The target, a glyoxalase/fosfomycin resistance/dioxygenase domain-containing protein from a Chloroflexota bacterium, poses a problem of mixed chemistry. Its site combines nonpolar side chains with charged and hydroxyl groups, spread over strands and loops, so a binder must cover the former without depriving the latter of hydrogen-bond partners. Every structure and binding effect described here is a computational prediction, and none was measured.

The target sequence is MSINARFGMVIEYAEDLASTRGFLVDVLGLQVEREAPNFIQLSDGRGGTFAIANDESLSGTREPEIYWVVDDAEAAFREVSASGDIARPLQALPFGKVFGVRDPNAQTHFVIEFARERPSRPA

The starting design, a helical minibinder of 72 residues, is MIDEIRELFEAFEEGDDAFFEKYRIVKREIRNDDDLSEEEKEKLLYLLLFIRYYYMNGYDFSPIFEYLEILQ

Predicted starting complex, target first:
């Protein structure tokens, strides 16, 4: 069974933004789209987004934030809950829904749905 | 805390430097706020997650503005 997620983006947390930026631009060939003292957003020129920051993830660690997009987060959550390791319970907001799932390496992946102009009611 | 989150939208028009600095500060304030339950912190941190994602992609913020008006 598969939730058929699409890749959203990765945010890497690194203390040394300048050296990490240098690697991403000069070695991997990414293009800088937004640049601030504490956050750099890059693109691969083909719709892929990669970002780096020098603070902490949403969980307060240096764990990367990995985002996957689905069309129906409630359905995805039901399927993942049956056999997966839920890291963060599903939360529904008017503009979208999100939950977290741990992979076999204890890395949390965010699974996110965006509302596309249809109203949704809070749970 | 909602006032601090609303200040992100003012930082919006000041450019990337202001937005990401304010985002970082608000995230830390939510995480360290002893008056918030863990459930409240998690919900507010998810709100920040959506705000940043929308900012990075240039999405329409109207739904988020409407939601913030409901939170009192």
């Amino acid at each position: 069974m598969s939730i058929n997620a699409r890749f959203g983006m990765v945010i890497e947390y690194a203390e040394d933004l300048a050296s990490t930026r240098g690697f991403l631009v000069d070695v991997l060939g990414l293009q800088v789209e937004r640049e601030a003292p504490n956050f750099i957003q890059l693109s691969d020129g083909r719709g892929g987004t990669f970002a780096i920051a020098n603070d902490e993830s949403l969980s307060g660690t240096r764990e990367p934030e990995i985002y996957w997009v689905v069309d129906d987060a409630e359905a995805a959550f039901r399927e993942v809950s049956a056999s997966g390791d839920i890291a963060r319970p599903l939360q529904a907001l008017p503009f979208g829904k999100v939950f977290g799932v741990r992979d076999p390496n204890a890395q949390t992946h965010f699974v996110i749905e965006f509302a596309r102009e249809r109203p949704s009611r809070p749970a | 805390m909602i006032d601090e989150i609303r200040e992100l939208f003012e930082a919006f028009e000041e450019g990337d430097d202001a937005f990401f600095e304010k985002y970082r500060i608000v995230k830390r304030e939510i995480r360290n706020d002893d008056d918030l339950s863990e459930e409240e912190k998690e919900k507010l941190l998810y709100l920040l997650l959506f705000i940043r994602y929308y900012y990075m992609n240039g999405y329409d913020f109207s739904p988020i503005f409407e939601y913030l008006e409901i939170l009192q």

The binder meets the site through its second, third and fourth helices. Edited residues are always the binder's, and each variant is made from, and compared with, the best design so far.

The paired edits Asp17→Thr and Arg24→Ser boost predicted affinity. On the second helix, Thr17 rests against target Pro37 as the aspartate did, while Ser24 hydrogen-bonds to target Asp55, which the arginine only lay against. A short hydroxyl donor plausibly suits this carboxylate, although the two effects cannot be separated. Both edits are carried forward.

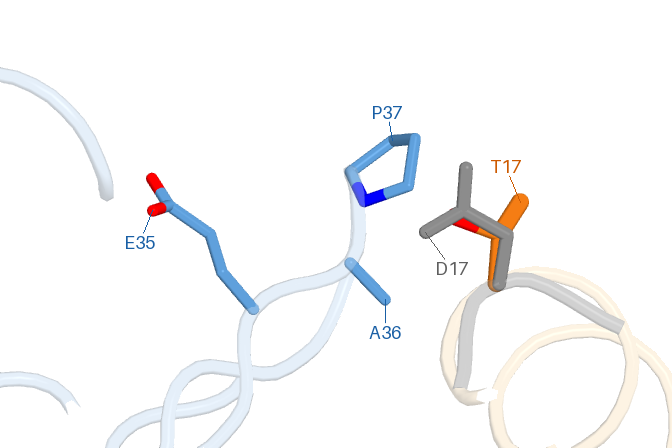
Asp17→Thr beside target Glu35, Ala36 and Pro37, with the old side chain in gray, the new in orange and target residues in blue. Each close-up shows one of several predicted models, with close polar atoms joined by dashes; a bond that most other predictions lack is treated as absent in the text.

Given Phe20→Leu and Glu42→Asp, modelled binding stays about level. Leu20 keeps the ring's contacts with target Ala36 and Phe39 but loses Arg34. On the third helix, Asp42 forms a salt bridge with target Arg88, which the glutamate only grazed. Gain and loss may cancel, and neither edit is kept.

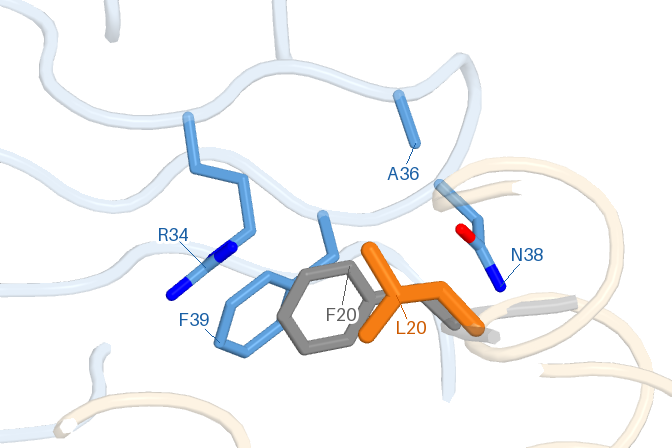
Phe20→Leu with target Arg34, Ala36, Asn38 and Phe39.

The variant with Lys43→Leu and Tyr46→Thr is predicted to bind more tightly. Leu43 brushes target Gln91, as the lysine did, and also Leu93. Thr46 gives up the tyrosine's packing on target Val98 and Phe110 but hydrogen-bonds to Arg88. A small polar group may suit this partly polar patch, though either edit could be responsible. This becomes the best design so far.

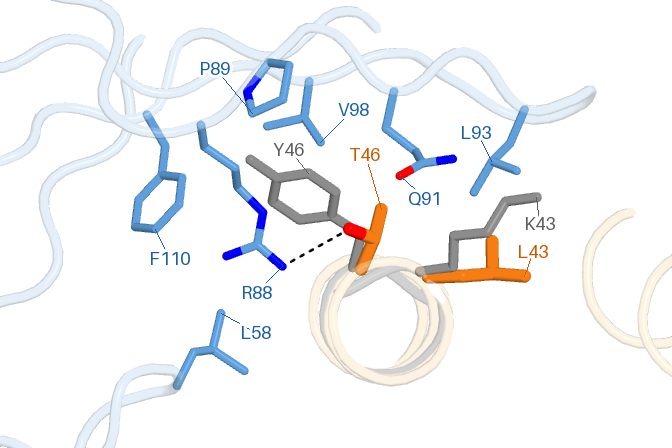
Tyr46→Thr and Lys43→Leu among target Arg88, Gln91, Leu93, Val98 and Phe110.

Evaluated together, Pro63→Arg and Tyr67→His hurt predicted binding. On the fourth helix, Arg63 leaves target Phe95 for Glu117, and His67 retains target Pro94 and Phe95 but loses Leu93. Both edits bring polarity to a nonpolar stretch and cover less of it, which may explain the decline.

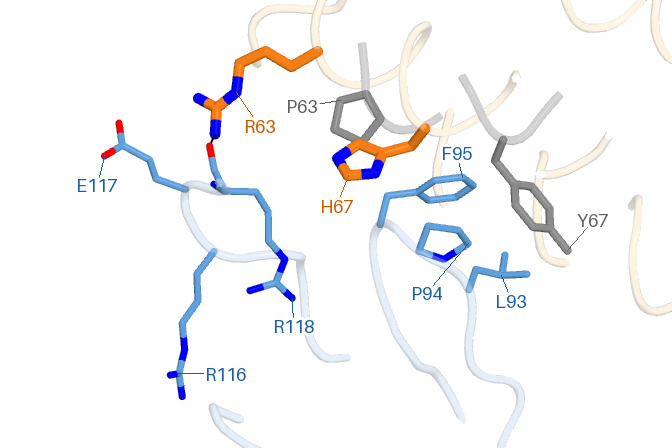
Tyr67→His and Pro63→Arg near target Leu93, Pro94, Phe95 and Glu117.

Consider Asp16→Glu, Phe20→Met and Phe50→Pro, which greatly worsen computed binding. No reliable pose emerges, so the new contacts are unknown. Binder Phe50 had filled a pocket lined by target Leu93, Phe95, Val98, Ile112 and Phe114. Proline cannot match that bulk and tends to break helices, making it the likeliest cause.

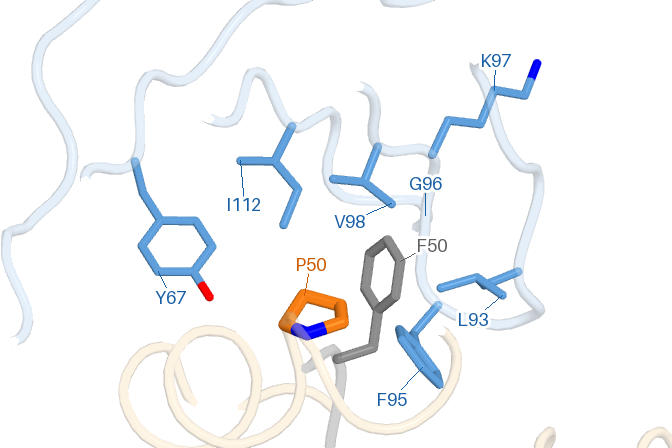
Phe50→Pro with target Leu93, Phe95, Val98 and Ile112.

When it comes to Glu21→Leu and Tyr67→Ile, predicted binding gets worse. Leu21 settles against target Asn38, which the glutamate scarcely reached. Ile67, like histidine before it, loses target Leu93, suggesting that this position needs the reach of tyrosine and that hydrophobicity alone is insufficient.

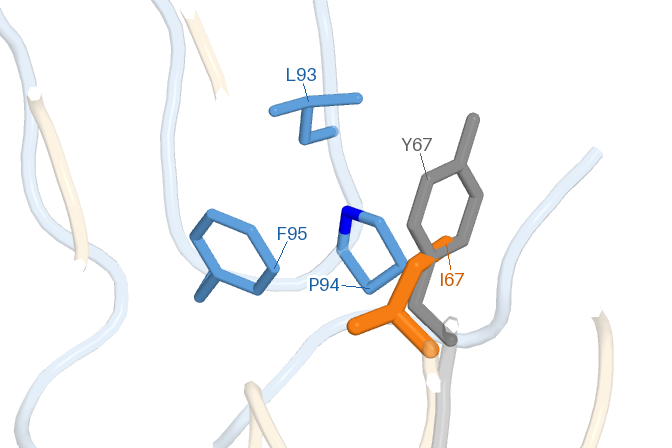
Tyr67→Ile against target Leu93, Pro94 and Phe95.

The edits Phe20→Ser and Pro63→Ala largely spare predicted affinity. Ser20 loses target Arg34 and Ala36 but keeps Phe39 and a backbone hydrogen bond to Asn38, while Ala63 only skims target Phe95. As with leucine, the ring at binder position 20 appears dispensable, perhaps because a backbone bond needs no particular side chain. The best design so far is unchanged.

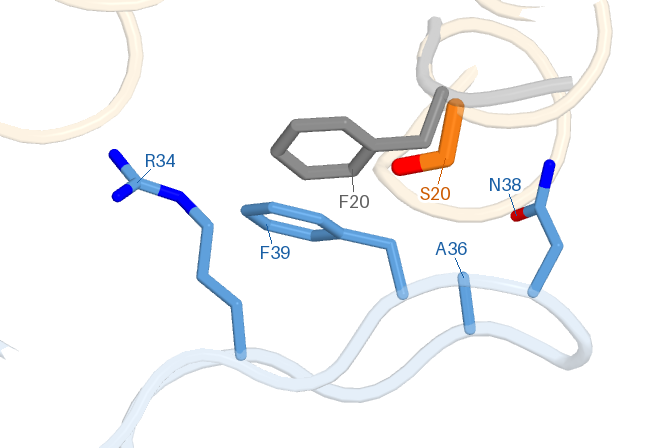
Phe20→Ser facing target Arg34, Ala36, Asn38 and Phe39.

With Asp16→Pro, Glu21→Ser and Ile64→Pro, modelled binding drops. Pro16 still touches target Arg34 but loses the salt bridge to it and the hydrogen bond to the Glu35 backbone. Ser21 remains peripheral, and Pro64 stays on target Phe95. The lost polar bonds or the strain of prolines in helices could account for the drop.

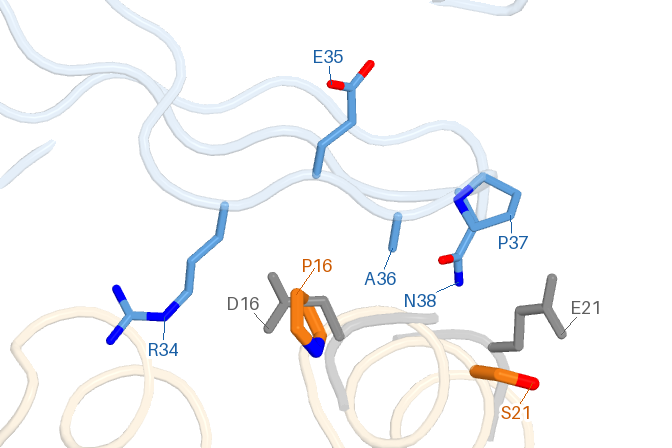
Asp16→Pro and Glu21→Ser along target Arg34 to Asn38.

A variant carrying Lys27→Val and Arg52→Ile is expected to bind far less tightly. Lys27 had paired with target Asp55 and bonded to the Glu56 backbone, whereas valine makes no lasting contact. Arg52 had hydrogen-bonded to target Tyr13 and Tyr67 and formed a salt bridge with Glu65; isoleucine keeps only the packing on Phe39. The pose shifts, suggesting that these long cations help position the binder.

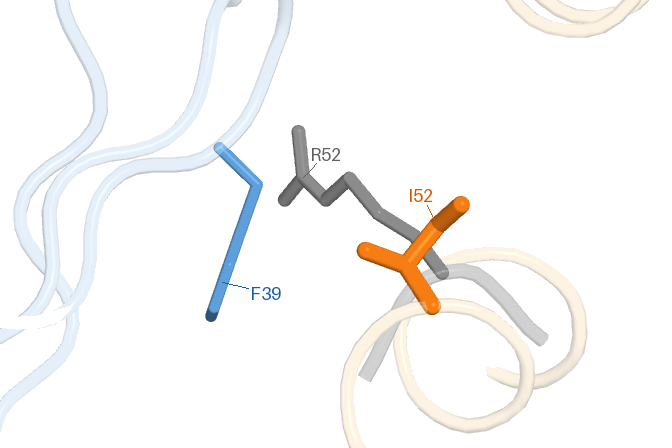
Arg52→Ile beside target Phe39, with the old binder laid onto the new pose.

In combination, Phe50→His, Arg52→Tyr and Tyr53→Asp severely hurt predicted binding, and the binder cannot be placed with confidence. Tyr53 had covered target Met9, Tyr67, Ile112 and Phe114. Putting a carboxylate there, making the pocket ring polar and removing the arginine's charge are all plausible liabilities.

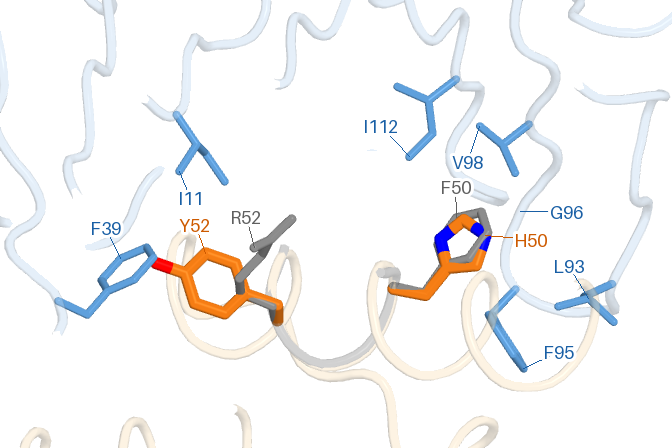
Phe50→His and Arg52→Tyr near target Ile11, Phe39, Phe95 and Ile112, with the variant laid onto the earlier pose.

The pair Ser24→Met and Arg31→Tyr tends to worsen computed binding. Met24 touches target Asp55 without the serine's hydrogen bond. Tyr31 bonds to the backbone of target Leu58 and Gly60 in place of Ser57, but forfeits the salt bridge with Glu56. This acidic loop seems to prefer side chains that engage its carboxylates.

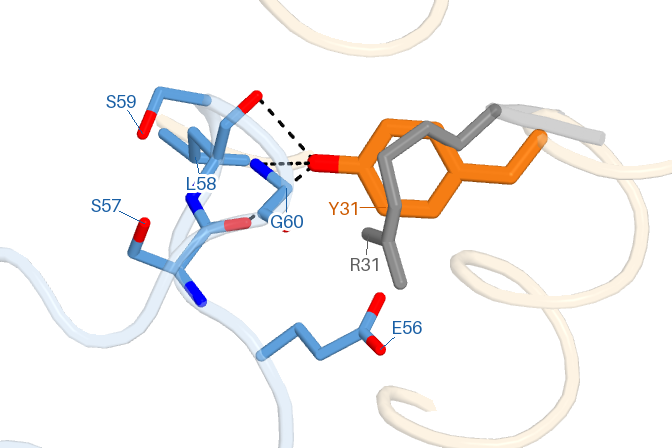
Arg31→Tyr at the target loop from Glu56 to Gly60.

For Phe50→Asn and Met56→Leu, predicted binding gets much worse. Leu56 reproduces the methionine's contacts with target Met9, Phe39 and Gln41, whereas Asn50 retains only target Phe95 from the whole pocket. The contrast points to the vacated pocket as the probable cause.

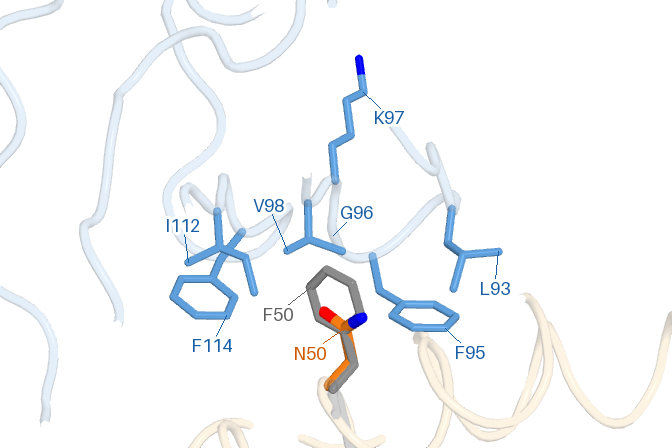
Phe50→Asn with target Leu93, Phe95, Val98, Ile112 and Phe114.

Together, Tyr23→Phe, Leu47→Ile and Asn57→Lys boost predicted affinity. Position 23 barely reaches target Leu58 with either ring, and Ile47 lies more loosely on target Phe95 than leucine did. Lys57, replacing an almost unengaged asparagine, packs against target Met9 and hydrogen-bonds to Thr49. Its long chain and terminal amine offer the most evident explanation, though it is not tested alone. All three edits are carried forward.

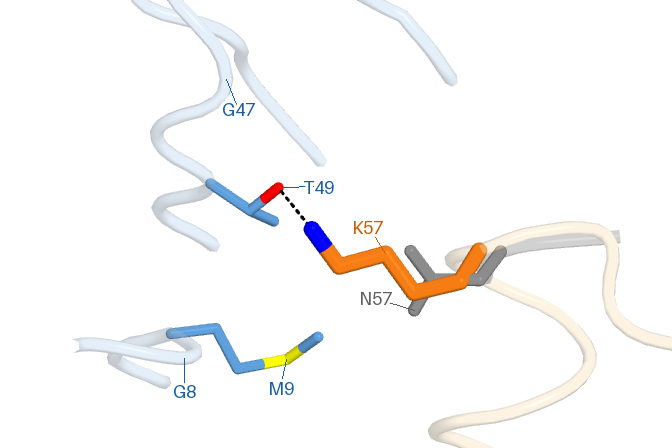
Asn57→Lys near target Gly8, Met9, Gly47 and Thr49.

Given Phe50→Tyr, Arg52→Leu and Pro63→Leu, modelled binding falls. Tyr50 loses target Leu93 but occupies most of the pocket and bonds to the backbone of Lys97 and Glu113, and Leu63 packs on target Phe95. Leu52 keeps only target Phe39, so the arginine's missing polar network probably outweighs these new contacts.

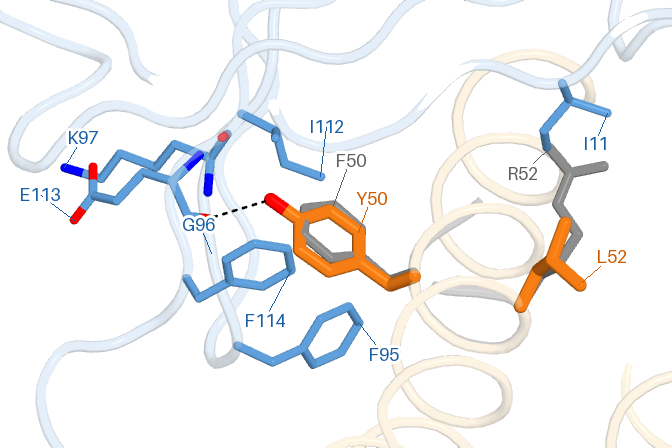
Phe50→Tyr and Arg52→Leu with target Ile11, Phe95, Lys97, Glu113 and Phe114.

The variant with Phe20→Tyr, Arg52→Tyr and Met56→Asn is predicted to bind much more weakly. Tyr20 trades packing on target Arg34 and Ala36 for a hydrogen bond to Arg34, and Asn56 sets an amide against nonpolar target Met9 and Phe39. Tyr52 preserves packing on target Ile11 and Phe39 but none of the arginine's polar bonds, implying that bulk is no substitute for them.

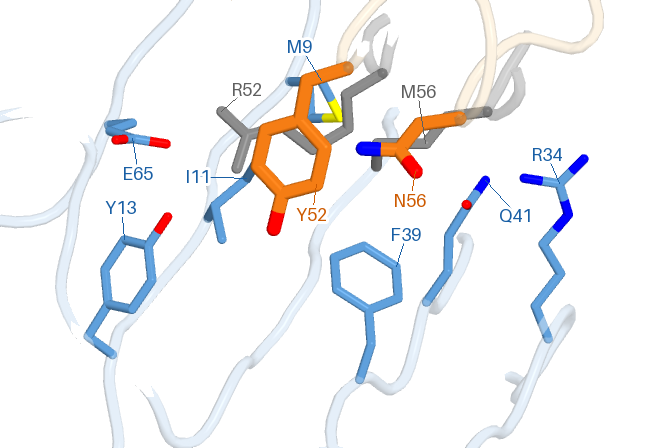
Arg52→Tyr and Met56→Asn among target Met9, Ile11, Tyr13, Phe39, Gln41 and Glu65.

Evaluated as a pair, Lys27→Tyr and Tyr55→Phe hurt predicted binding. Phe55 holds target Arg34 just as the tyrosine did. Tyr27 lies along target Glu56 and Leu58 and bonds to the Ser57 backbone but, like valine earlier, lacks the salt bridge with Asp55, the more likely source of the loss.

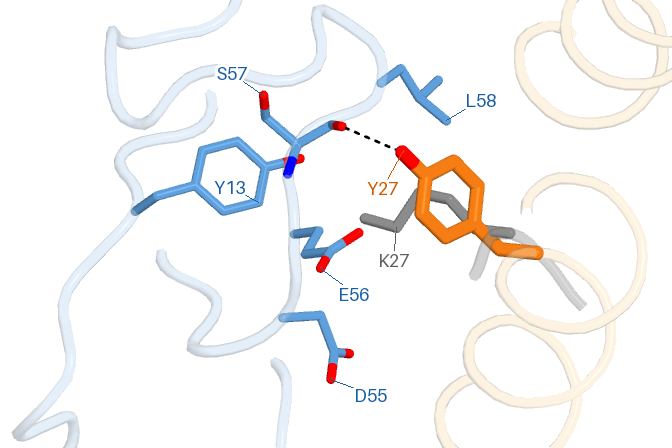
Lys27→Tyr beside target Tyr13 and Asp55 to Leu58.

Consider Leu43→Tyr, Leu49→Glu and Arg52→Tyr, which sharply worsen computed binding. Tyr43 adds packing on target Gln91 to that on Leu93. Glu49 gains a salt bridge with target Arg88 but loses Phe110 and places a charge against Leu58 and Tyr67. Desolvating that charge may compound the renewed loss of the arginine's bonds.

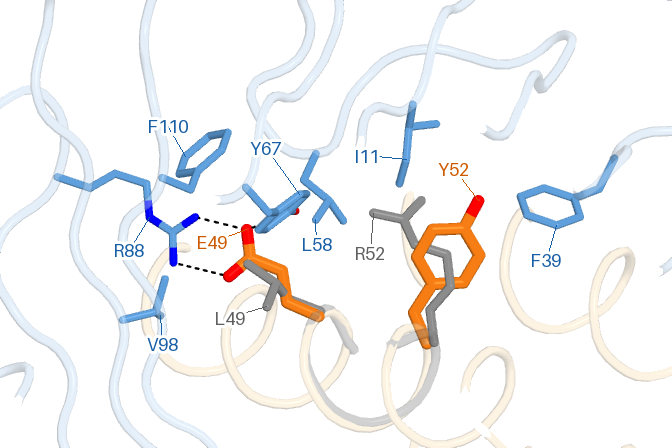
Arg52→Tyr and Leu49→Glu with target Ile11, Phe39, Leu58, Tyr67, Arg88 and Phe110.

With Tyr59→Trp and Ile64→Tyr, predicted binding stays roughly where it was. Trp59, in a binder loop, keeps target Phe114 but loses Arg116, while Tyr64 extends from target Phe95 to Pro94. Binder Lys57 also loses its contacts. The larger rings bring no net benefit and are not retained.

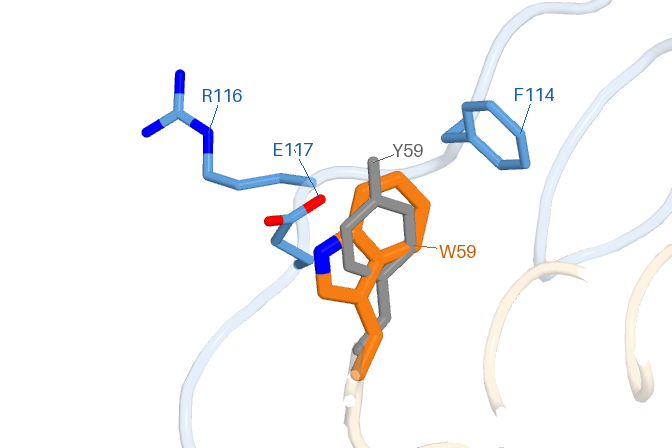
Tyr59→Trp near target Phe114, Arg116 and Glu117.

The overall best design thus combines Asp17→Thr, Tyr23→Phe, Arg24→Ser, Lys43→Leu, Tyr46→Thr, Leu47→Ile and Asn57→Lys. Its interface is modelled with confidence, and its predicted binding far exceeds that of the starting design.

Its sequence is MIDEIRELFEAFEEGDTAFFEKFSIVKREIRNDDDLSEEEKELLLTILLFIRYYYMKGYDFSPIFEYLEILQ

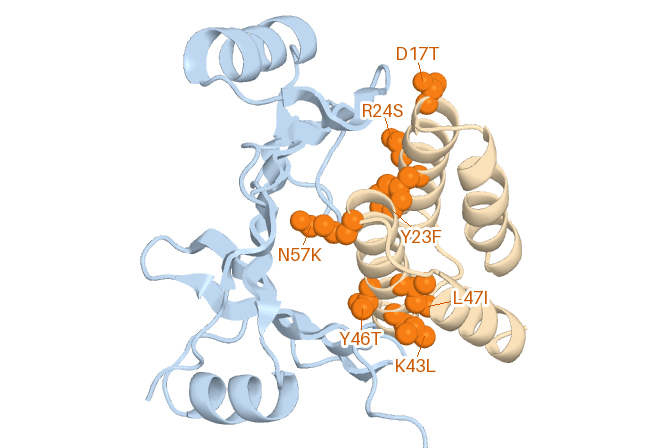
The final complex, with the target in pale blue, the binder in pale orange and side chains that differ from the start as orange spheres.

Because edits always come in groups, preferences at single positions remain inferences. The predictions favor a third helix that places phenylalanine at binder position 50 in the target's nonpolar pocket and arginine at 52 against target Tyr13, Glu65 and Tyr67. Around these, binder Leu49, Tyr53 and Met56 cover nonpolar surface, and binder Tyr67 spans target Leu93 to Phe95.

At the margins, the predictions favor binder Ser24, Lys27 and Arg31 facing target Asp55 and Glu56, and binder Asp16 facing target Arg34. Short hydroxyl side chains at 24 and 46 and a lysine at 57 accompany the gains, while binder positions 20, 59 and 64 tolerate some change in size. The predictions disfavor prolines introduced into helices, small or strongly polar residues at 50, carboxylates on the nonpolar face, and any trade of the charges at 27, 31 and 52 for neutral packing.